Editing a nanobody against a PIN domain-containing protein

The target is a PIN domain-containing protein from Pseudomonadota: MIGVDTNILLRLWLDDDPAQGRRIDALLAEHGGAPGSLLVTDVVLAEAVWTLRSAFSQDKAAQLSAVRSLLDEAAFAFEDREAIGRAVAMFESASCGFSDCLVVAKHAHQGCDFTATFDRAMRKLPGVRVL

The starting binder is this nanobody: QVKLEESGGGLVQAGGSLRLSCAASGRTSTIVTMGWFRQTPGKERELVAAITVLGDTTHYADSVKGRFTISRDNAKSTVYLQMNSLKPEDTAVYYCAARTILTRKNYWGPGTQVTVSS

Modelled complex:
């Protein structure tokens, strides 16, 4: 099992750099391919999706497609796959970002009564209290 | 496990137009790039056009710029190649190709013949 960072995910999603793509191919030939062999942590996923929006101008549909491409590939492992699935479902209709949805999903998984926030964009998410 | 199926090939007169379609099935959510290659007898497959799933970024071979347009539909599992102002040198077998997030080798369709007469 190896971990992948935000930049690895961006190269895989965007398919925009042939030289780095070949280096990733070499890495995957040596270490990837088995189920659960590539770890994506919540920190990396949140940063990567935010970067798609902020640096690459990708809209919500593109951000959802990006997350789903990881979930549907057996080689990726996650800290909490169920929380990511819930965050995807929330994000489909949310006015807030994917990272906000993931935070709320993770808090619910940990048994929090609610998530407290000042961000009114989160008010419609389940289990959120806007102060 | 991505499967590709082309359609829309055929015979057309020089100066005419043709639209190729490629439907993807299987694990289509993992696809990051789709495109078209072509092959004439005695030559290697050459890239004609490609489009990324994220951002719909397009790339064209110099020989087809301004004449061919690649696009995707809302389903995101189908790619089209609109071929205008066709020339006899465009005669080839056209192959749909797809790359997935982890596979750096193309998945290929069976190919469709395009023949430009005169």
């Amino acid at each position: 099992m190896i971990g992948v960072d935000t930049n690895i995910l961006l190269r895989l999603w965007l398919d925009d750099d042939p030289a780095q793509g070949r280096r990733i191919d070499a890495l995957l030939a040596e270490h990837g391919g088995a189920p659960g062999s590539l770890l994506v942590t919540d920190v990396v996923l949140a940063e990567a999706v935010w970067t798609l929006r902020s640096a690459f101008s990708q809209d919500k549909a593109a951000q959802l497609s990006a997350v789903r491409s990881l979930l549907d590939e057996a080689a990726f492992a996650f800290e909490d796959r169920e929380a990511i699935g819930r965050a995807v479902a929330m994000f489909e209709s949310a006015s807030c970002g994917f990272s906000d949805c993931l935070v709320v999903a993770k808090h619910a998984h940990q048994g929090c009564d609610f998530t407290a926030t000042f961000d009114r964009a989160m008010r419609k998410l389940p289990g959120v209290r806007v102060l | 496990q991505v499967k590709l199926e082309e359609s829309g090939g055929g015979l057309v007169q020089a100066g005419g137009s043709l639209r190729l379609s490629c439907a993807a099935s299987g694990r289509t959510s993992t696809i990051v790039t789709m495109g078209w290659f072509r092959q004439t007898p005695g030559k290697e497959r050459e890239l004609v056009a490609a489009i990324t799933v994220l951002g719909d970024t397009t790339h064209y071979a110099d020989s087809v710029k301004g004449r061919f347009t690649i696009s995707r539909d809302n389903a995101k599992s189908t790619v089209y190649l609109q071929m205008n102002s066709l020339k006899p040198e465009d005669t080839a077998v056209y192959y749909c190709a797809a790359r997935t997030i982890l596979t750096r080798k193309n998945y290929w369709g069976p190919g469709t013949q395009v023949t430009v007469s005169s």

Every structure and every verdict on binding here comes from computation rather than measurement.

1. We begin with four binder edits, numbering residues sequentially along each chain: threonine 33 to isoleucine in CDR1, leucine 54 to isoleucine and glycine 55 to serine in CDR2, and leucine 102 to isoleucine in CDR3. Thr33 hydrogen-bonds to target Asp15, and the Gly55 backbone to target Gln58. Leu54 rests on the target's Trp13, Leu14 and Leu52, and Leu102 on its Leu28, Leu38, Glu73 and Phe76. The variant is predicted to bind better and becomes the baseline. Ile33 now lies against target Asp15, Ile54 meets target Trp13, Ser65 and Ala66, and Ser55 grazes target Leu14 and Gln58. Ile102 adds target Ala75 to leucine's contacts, and its neighbor Ile101 gains target Ser69. Better packing may outweigh the lost hydrogen bonds, though no single edit can take the credit.

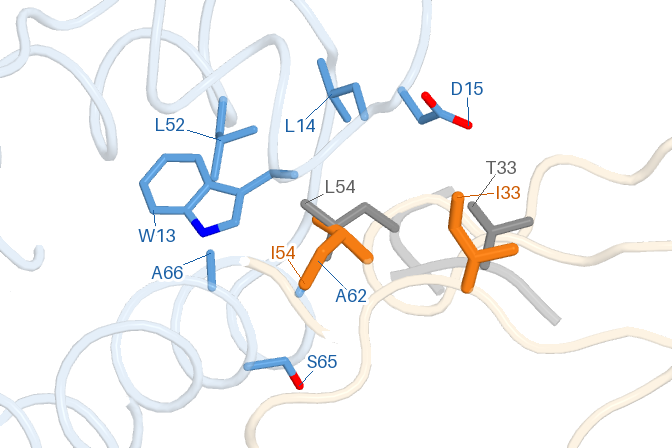
Leucine 54 to isoleucine and threonine 33 to isoleucine, with old side chains gray, new ones orange and target residues, including Trp13, Asp15 and Ser65, blue. The close-ups each come from a single predicted structure, whose polar contacts are dashed; the text counts only contacts that most of the models share.

2. Next come serine 29 to arginine and threonine 30 to serine in CDR1, with arginine 104 to lysine in CDR3. Ser29 hydrogen-bonds to target Asp72, Thr30 sits against target Asp72 and Glu73, and Arg104 forms salt bridges with target Asp15 and Asp25. This combination comes out far behind in the prediction. Arg29 still touches Asp72 but brings its positive charge close to target Arg68, Ser30 loses Glu73, and Lys104 touches Asp25 without forming either bridge. Both repulsion and lost charge pairing are plausible causes.

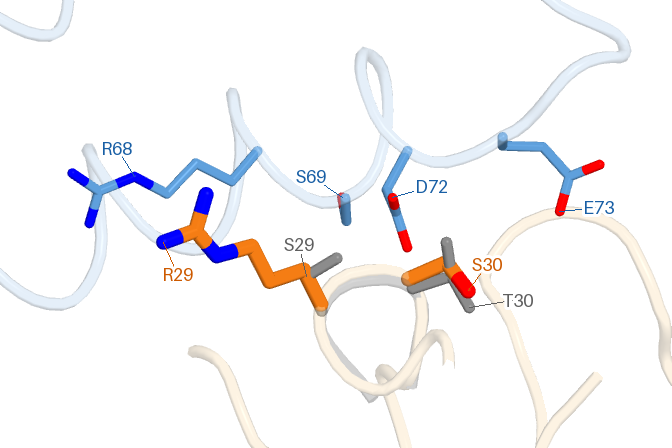
Serine 29 to arginine and threonine 30 to serine, beside target Arg68, Ser69, Asp72 and Glu73.

3. Now we take threonine 57 to isoleucine, at a CDR2 position with no consistent contact with the target. The edit is predicted to impair binding severely. Isoleucine makes no lasting contact either, so the contacts do not explain this result.

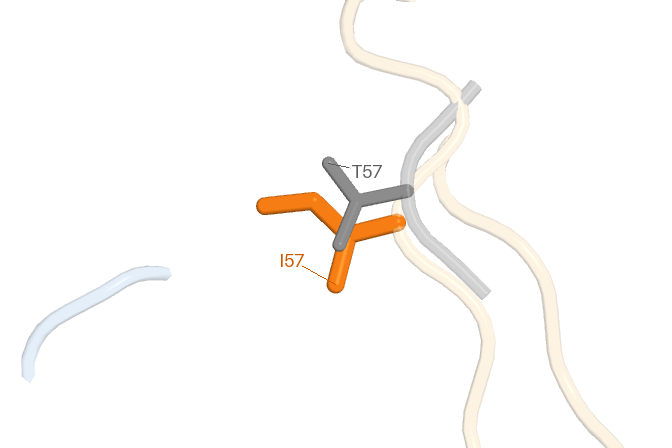
Threonine 57 to isoleucine, with no target residue near enough to draw.

4. This variant combines arginine 27 to asparagine and valine 32 to methionine in CDR1 with isoleucine 102 to tyrosine and arginine 104 to asparagine in CDR3. Arg27 brushes target Asp72, and Val32 brushes target Leu12 and Trp13. Ile102 occupies the largely hydrophobic patch around target Leu28 and Phe76, while Arg104 pairs with target Asp15 and Asp25. Together the edits are predicted to destabilize the complex greatly. The nanobody can no longer be placed reliably, so we have no new contacts to read. Asparagine cannot supply arginine's charge, and tyrosine may be too bulky for the patch, but these effects cannot be separated.

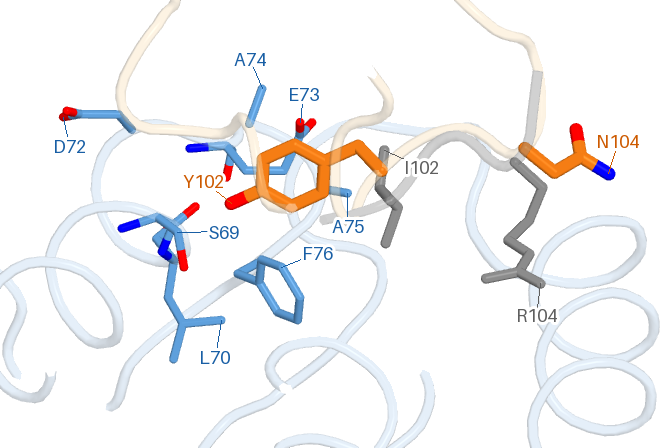
Isoleucine 102 to tyrosine and arginine 104 to asparagine, laid onto the baseline's pose, with target residues including Leu70, Glu73 and Phe76.

5. Here CDR2 receives threonine 52 to aspartate and isoleucine 54 to leucine, and CDR3 receives threonine 103 to isoleucine and lysine 105 to glycine. Thr52 only just reaches target Leu14, and Ile54 lies on target Trp13, Ser65 and Ala66. Neither CDR3 residue keeps a hold on the target. The variant is predicted to bind much worse, and its position on the target is uncertain. Leu54 was compatible with the starting pose, so suspicion falls more on the other edits. Aspartate may be unwelcome near target Leu14 and Asp15, or glycine may loosen CDR3.

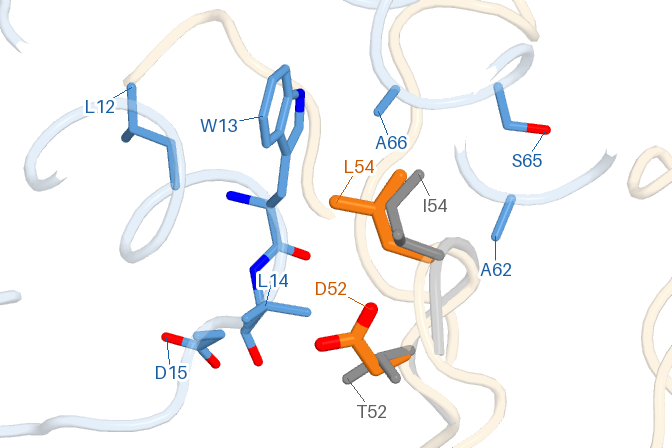
Isoleucine 54 to leucine and threonine 52 to aspartate, overlaid on the baseline's pose near target Trp13, Leu14, Asp15 and Ser65.

6. Consider isoleucine 33 to tyrosine, in CDR1, where isoleucine leans on target Asp15. The edit is predicted to be harmless but to offer no gain, so the baseline keeps Ile33. Tyrosine makes only glancing contact with Asp15, which suggests that close packing at this position is not essential.

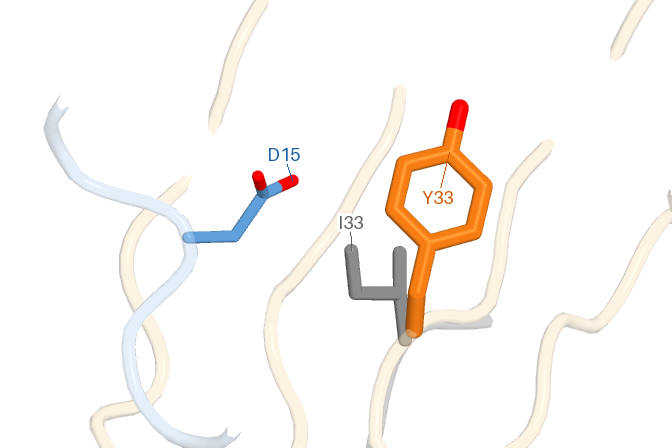
Isoleucine 33 to tyrosine, beside target Asp15.

7. The next edits span all three loops: arginine 27 to isoleucine, threonine 30 to asparagine, serine 55 to lysine and isoleucine 102 to threonine. Arg27 lightly touches target Asp72, as Ser55 does target Leu14 and Gln58. Thr30 rests against target Asp72 and Glu73, and Ile102 covers the target's Leu28 and Phe76 patch. In the prediction this variant falls far behind, with no dependable binding pose. A smaller, more polar residue at 102 may cover that patch poorly, although any of the other edits could contribute.

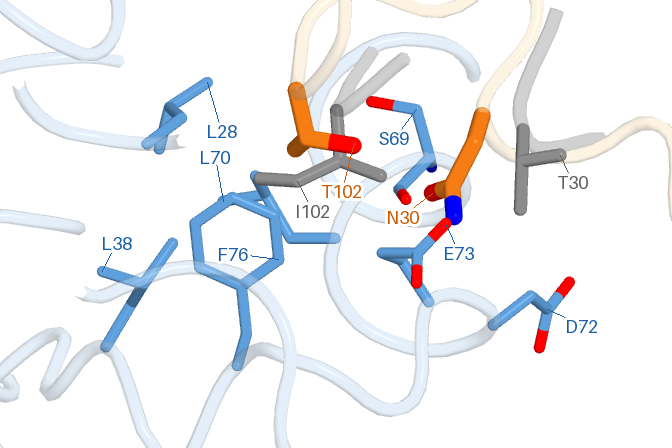
Isoleucine 102 to threonine and threonine 30 to asparagine, placed on the baseline's pose near target Leu28, Asp72, Glu73 and Phe76.

8. We turn to threonine 30 to proline, replacing a CDR1 side chain that lies against target Asp72 and Glu73. The edit is predicted to be very harmful. Proline keeps both contacts and adds target Ser69, but binder Ser29 leaves Asp72 to hydrogen-bond with Glu73, and binder Ile54 loses target Ser65. Proline's constrained backbone probably reshapes the loop, so a local gain in contact comes at a cost elsewhere.

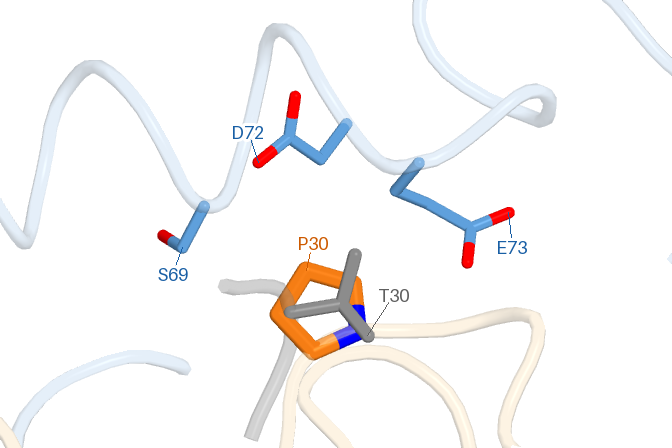
Threonine 30 to proline, with target Ser69, Asp72 and Glu73.

9. This variant carries arginine 27 to lysine, threonine 30 to histidine and valine 32 to tyrosine in CDR1, plus isoleucine 54 to valine in CDR2. Arg27 skims target Asp72, Thr30 contacts target Asp72 and Glu73, Val32 grazes target Leu12 and Trp13, and Ile54 meets target Trp13, Ser65 and Ala66. The edits are predicted to impair binding sharply, and no trustworthy arrangement of the complex emerges. Two new rings may crowd CDR1, and valine may be too short at 54, but without a pose these remain guesses.

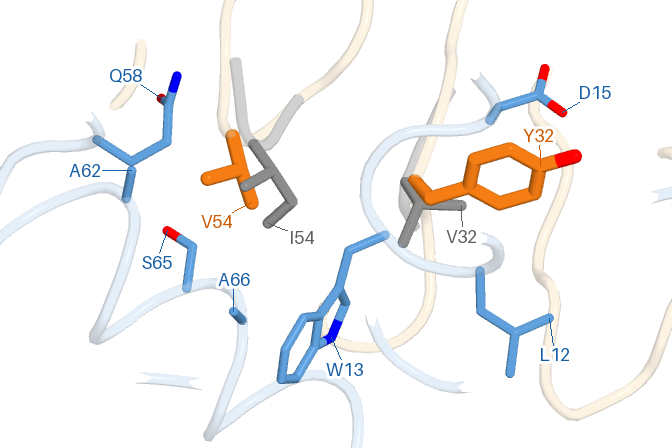
Isoleucine 54 to valine and valine 32 to tyrosine, superimposed on the baseline's pose near target Leu12, Trp13, Ser65 and Ala66.

10. Threonine 52 to glycine removes a CDR2 side chain that makes faint contact with target Leu14. The prediction puts this variant about level with the baseline, which keeps Thr52. Glycine has no persistent contact with the target, so threonine's light touch seems to contribute little.

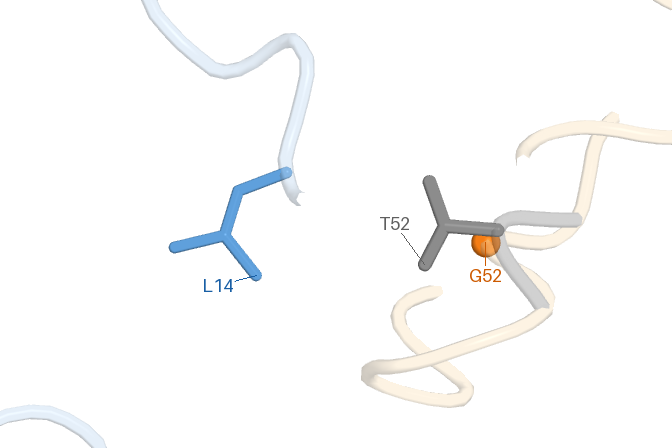
Threonine 52 to glycine, beside target Leu14.

11. Arginine 104 to aspartate changes the CDR3 residue that forms salt bridges with target Asp15 and Asp25. The edit is predicted to destabilize the complex strongly, leaving the nanobody's placement unresolved. The likely reason is that a negative charge between two target carboxylates replaces attraction with repulsion. The variants carrying lysine or asparagine here also fare badly, though with other edits present. All three results fit a need for arginine's long reach and broad, positively charged tip.

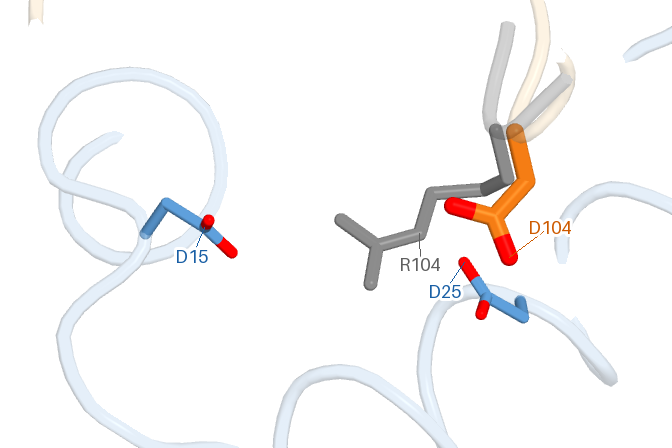
Arginine 104 to aspartate, laid onto the baseline's pose beside target Asp15 and Asp25.

12. Back in CDR1 we have serine 29 to aspartate, where serine touches and hydrogen-bonds to target Asp72. The variant is predicted to bind far worse and has no reliable pose. Aspartate normally cannot donate that hydrogen bond and probably repels Asp72, despite target Arg68 nearby. Together with the Arg29 variant, this suggests that a small neutral donor suits a spot flanked by opposite charges.

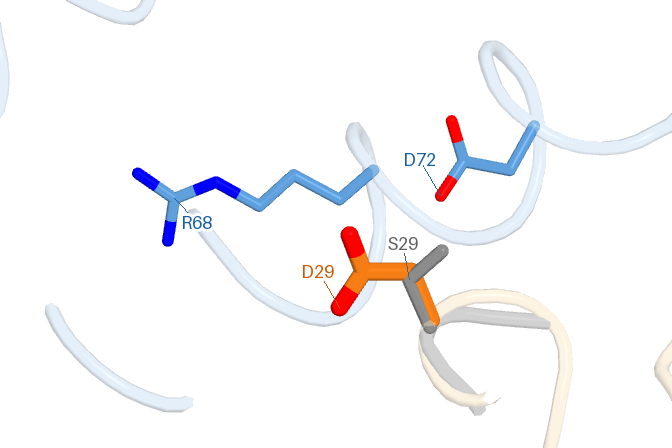
Serine 29 to aspartate, overlaid on the baseline's pose beside target Arg68 and Asp72.

13. Now take threonine 52 to isoleucine, at the CDR2 position that just reaches target Leu14. This edit is predicted to improve binding, and the variant becomes the baseline. Ile52 settles against Leu14, while binder Ile54 loses target Ser65. A larger nonpolar side chain seems to turn a marginal contact into a useful one, which also fits the lack of change when glycine removes that marginal contact.

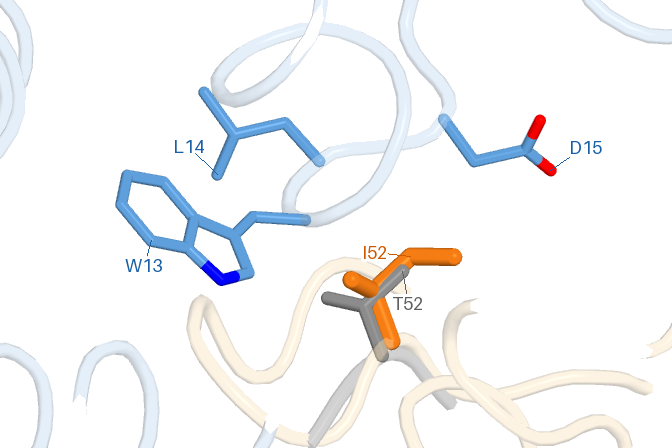
Threonine 52 to isoleucine, with target Trp13, Leu14 and Asp15.

14. From that baseline come valine 32 to threonine, isoleucine 52 to asparagine and threonine 103 to valine, one in each loop. Val32 brushes target Leu12 and Trp13, Ile52 rests on target Leu14, and Thr103 has no regular target partner. The variant comes out ahead in the prediction, and all three edits enter the baseline. Asn52 hydrogen-bonds to the backbone of target Trp13 and Leu14, while Thr32 keeps the same light contacts and Val103 gains none. Binder Ile54 trades target Trp13 for Ser65, Ile102 loses target Leu38, and Arg104 loses a contact with target Leu28. The amide's new hydrogen bonds are a plausible source of the gain, but no variant tests Asn52 alone.

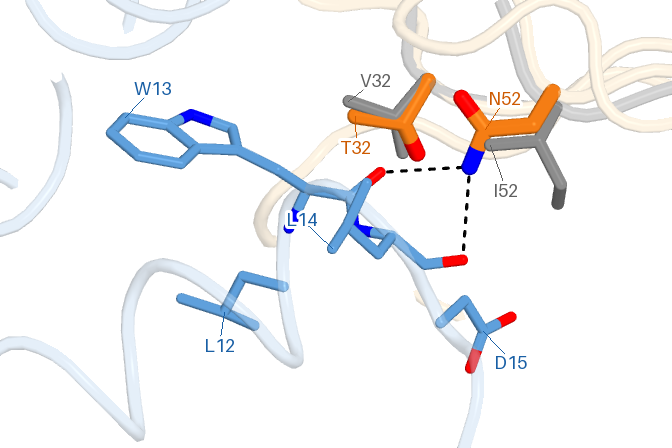
Isoleucine 52 to asparagine and valine 32 to threonine, with target Leu12, Trp13, Leu14 and Asp15.

15. Here the edits are threonine 32 to asparagine and isoleucine 33 to leucine in CDR1, with isoleucine 102 to asparagine in CDR3. Thr32 grazes target Leu12 and Trp13, Ile33 lies on target Asp15, and Ile102 contacts target Leu28, Glu73 and Phe76. The set is predicted to be very harmful, so the baseline stands. Asn32 hydrogen-bonds to the backbone of target Leu12, and Asn102 to that of target Gly32. However, Asn102 gives up Leu28 and Phe76, and Leu33 hardly reaches Asp15. Elsewhere, binder Ile54 swaps target Ser65 for Trp13, Ile101 gains target Leu70, and Arg104 regains target Leu28. The lost hydrophobic packing at 102 probably outweighs these additions, though that edit is not isolated.

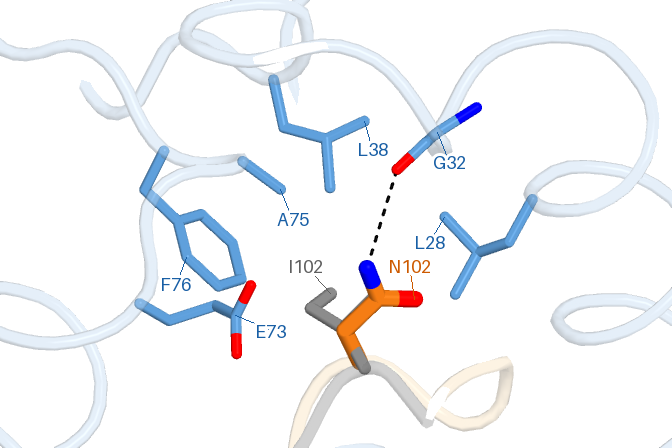
Isoleucine 102 to asparagine, with target residues including Leu28, Gly32, Glu73 and Phe76.

The best design overall is variant 14, which builds on variants 1 and 13 and is predicted to bind far better than the start. It differs from the starting nanobody by Thr32, Ile33, Asn52, Ile54, Ser55, Ile102 and Val103, and its interface is modelled with confidence.

Its sequence is: QVKLEESGGGLVQAGGSLRLSCAASGRTSTITIMGWFRQTPGKERELVAAINVISDTTHYADSVKGRFTISRDNAKSTVYLQMNSLKPEDTAVYYCAARTIIVRKNYWGPGTQVTVSS

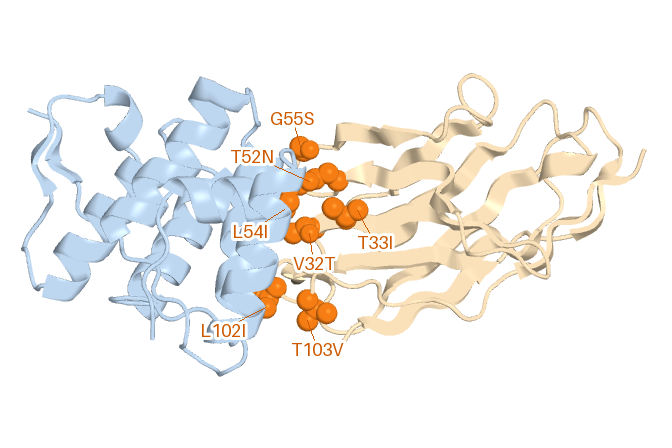
The whole final complex, with the target pale blue, the binder pale orange and side chains that differ from the start as orange spheres.

So what does this target want from a binder? In CDR3, the predictions favor positive charge alongside aliphatic side chains. Arg99 pairs with target Asp15, and Arg104 with both Asp15 and Asp25. Ile101 and Ile102 between them cover target Leu12, Leu28, Glu73 and Phe76. Positions 99 and 101 are never edited, so their role rests on modelled contacts alone.

In CDR1, the predictions favor small hydroxyl residues, Ser29 and Thr30, against target Asp72 and Glu73, with Arg27 bonding to the Asp72 backbone. Position 33 accepts either isoleucine or tyrosine. In CDR2, they favor a residue at 52 that engages target Leu14, through isoleucine's packing or, in the best design, asparagine's hydrogen bonds to the backbone. Nearby, Ile54 rests on target Ser65 and Ala66.

The predictions argue against acidic residues at binder positions 29 and 104, proline at 30 and, for reasons the contacts leave open, isoleucine at 57. With less certainty, because the edits come in groups, they also disfavor arginine at 29, lysine or asparagine at 104, and polar or bulky replacements at 102, even one that gains a hydrogen bond.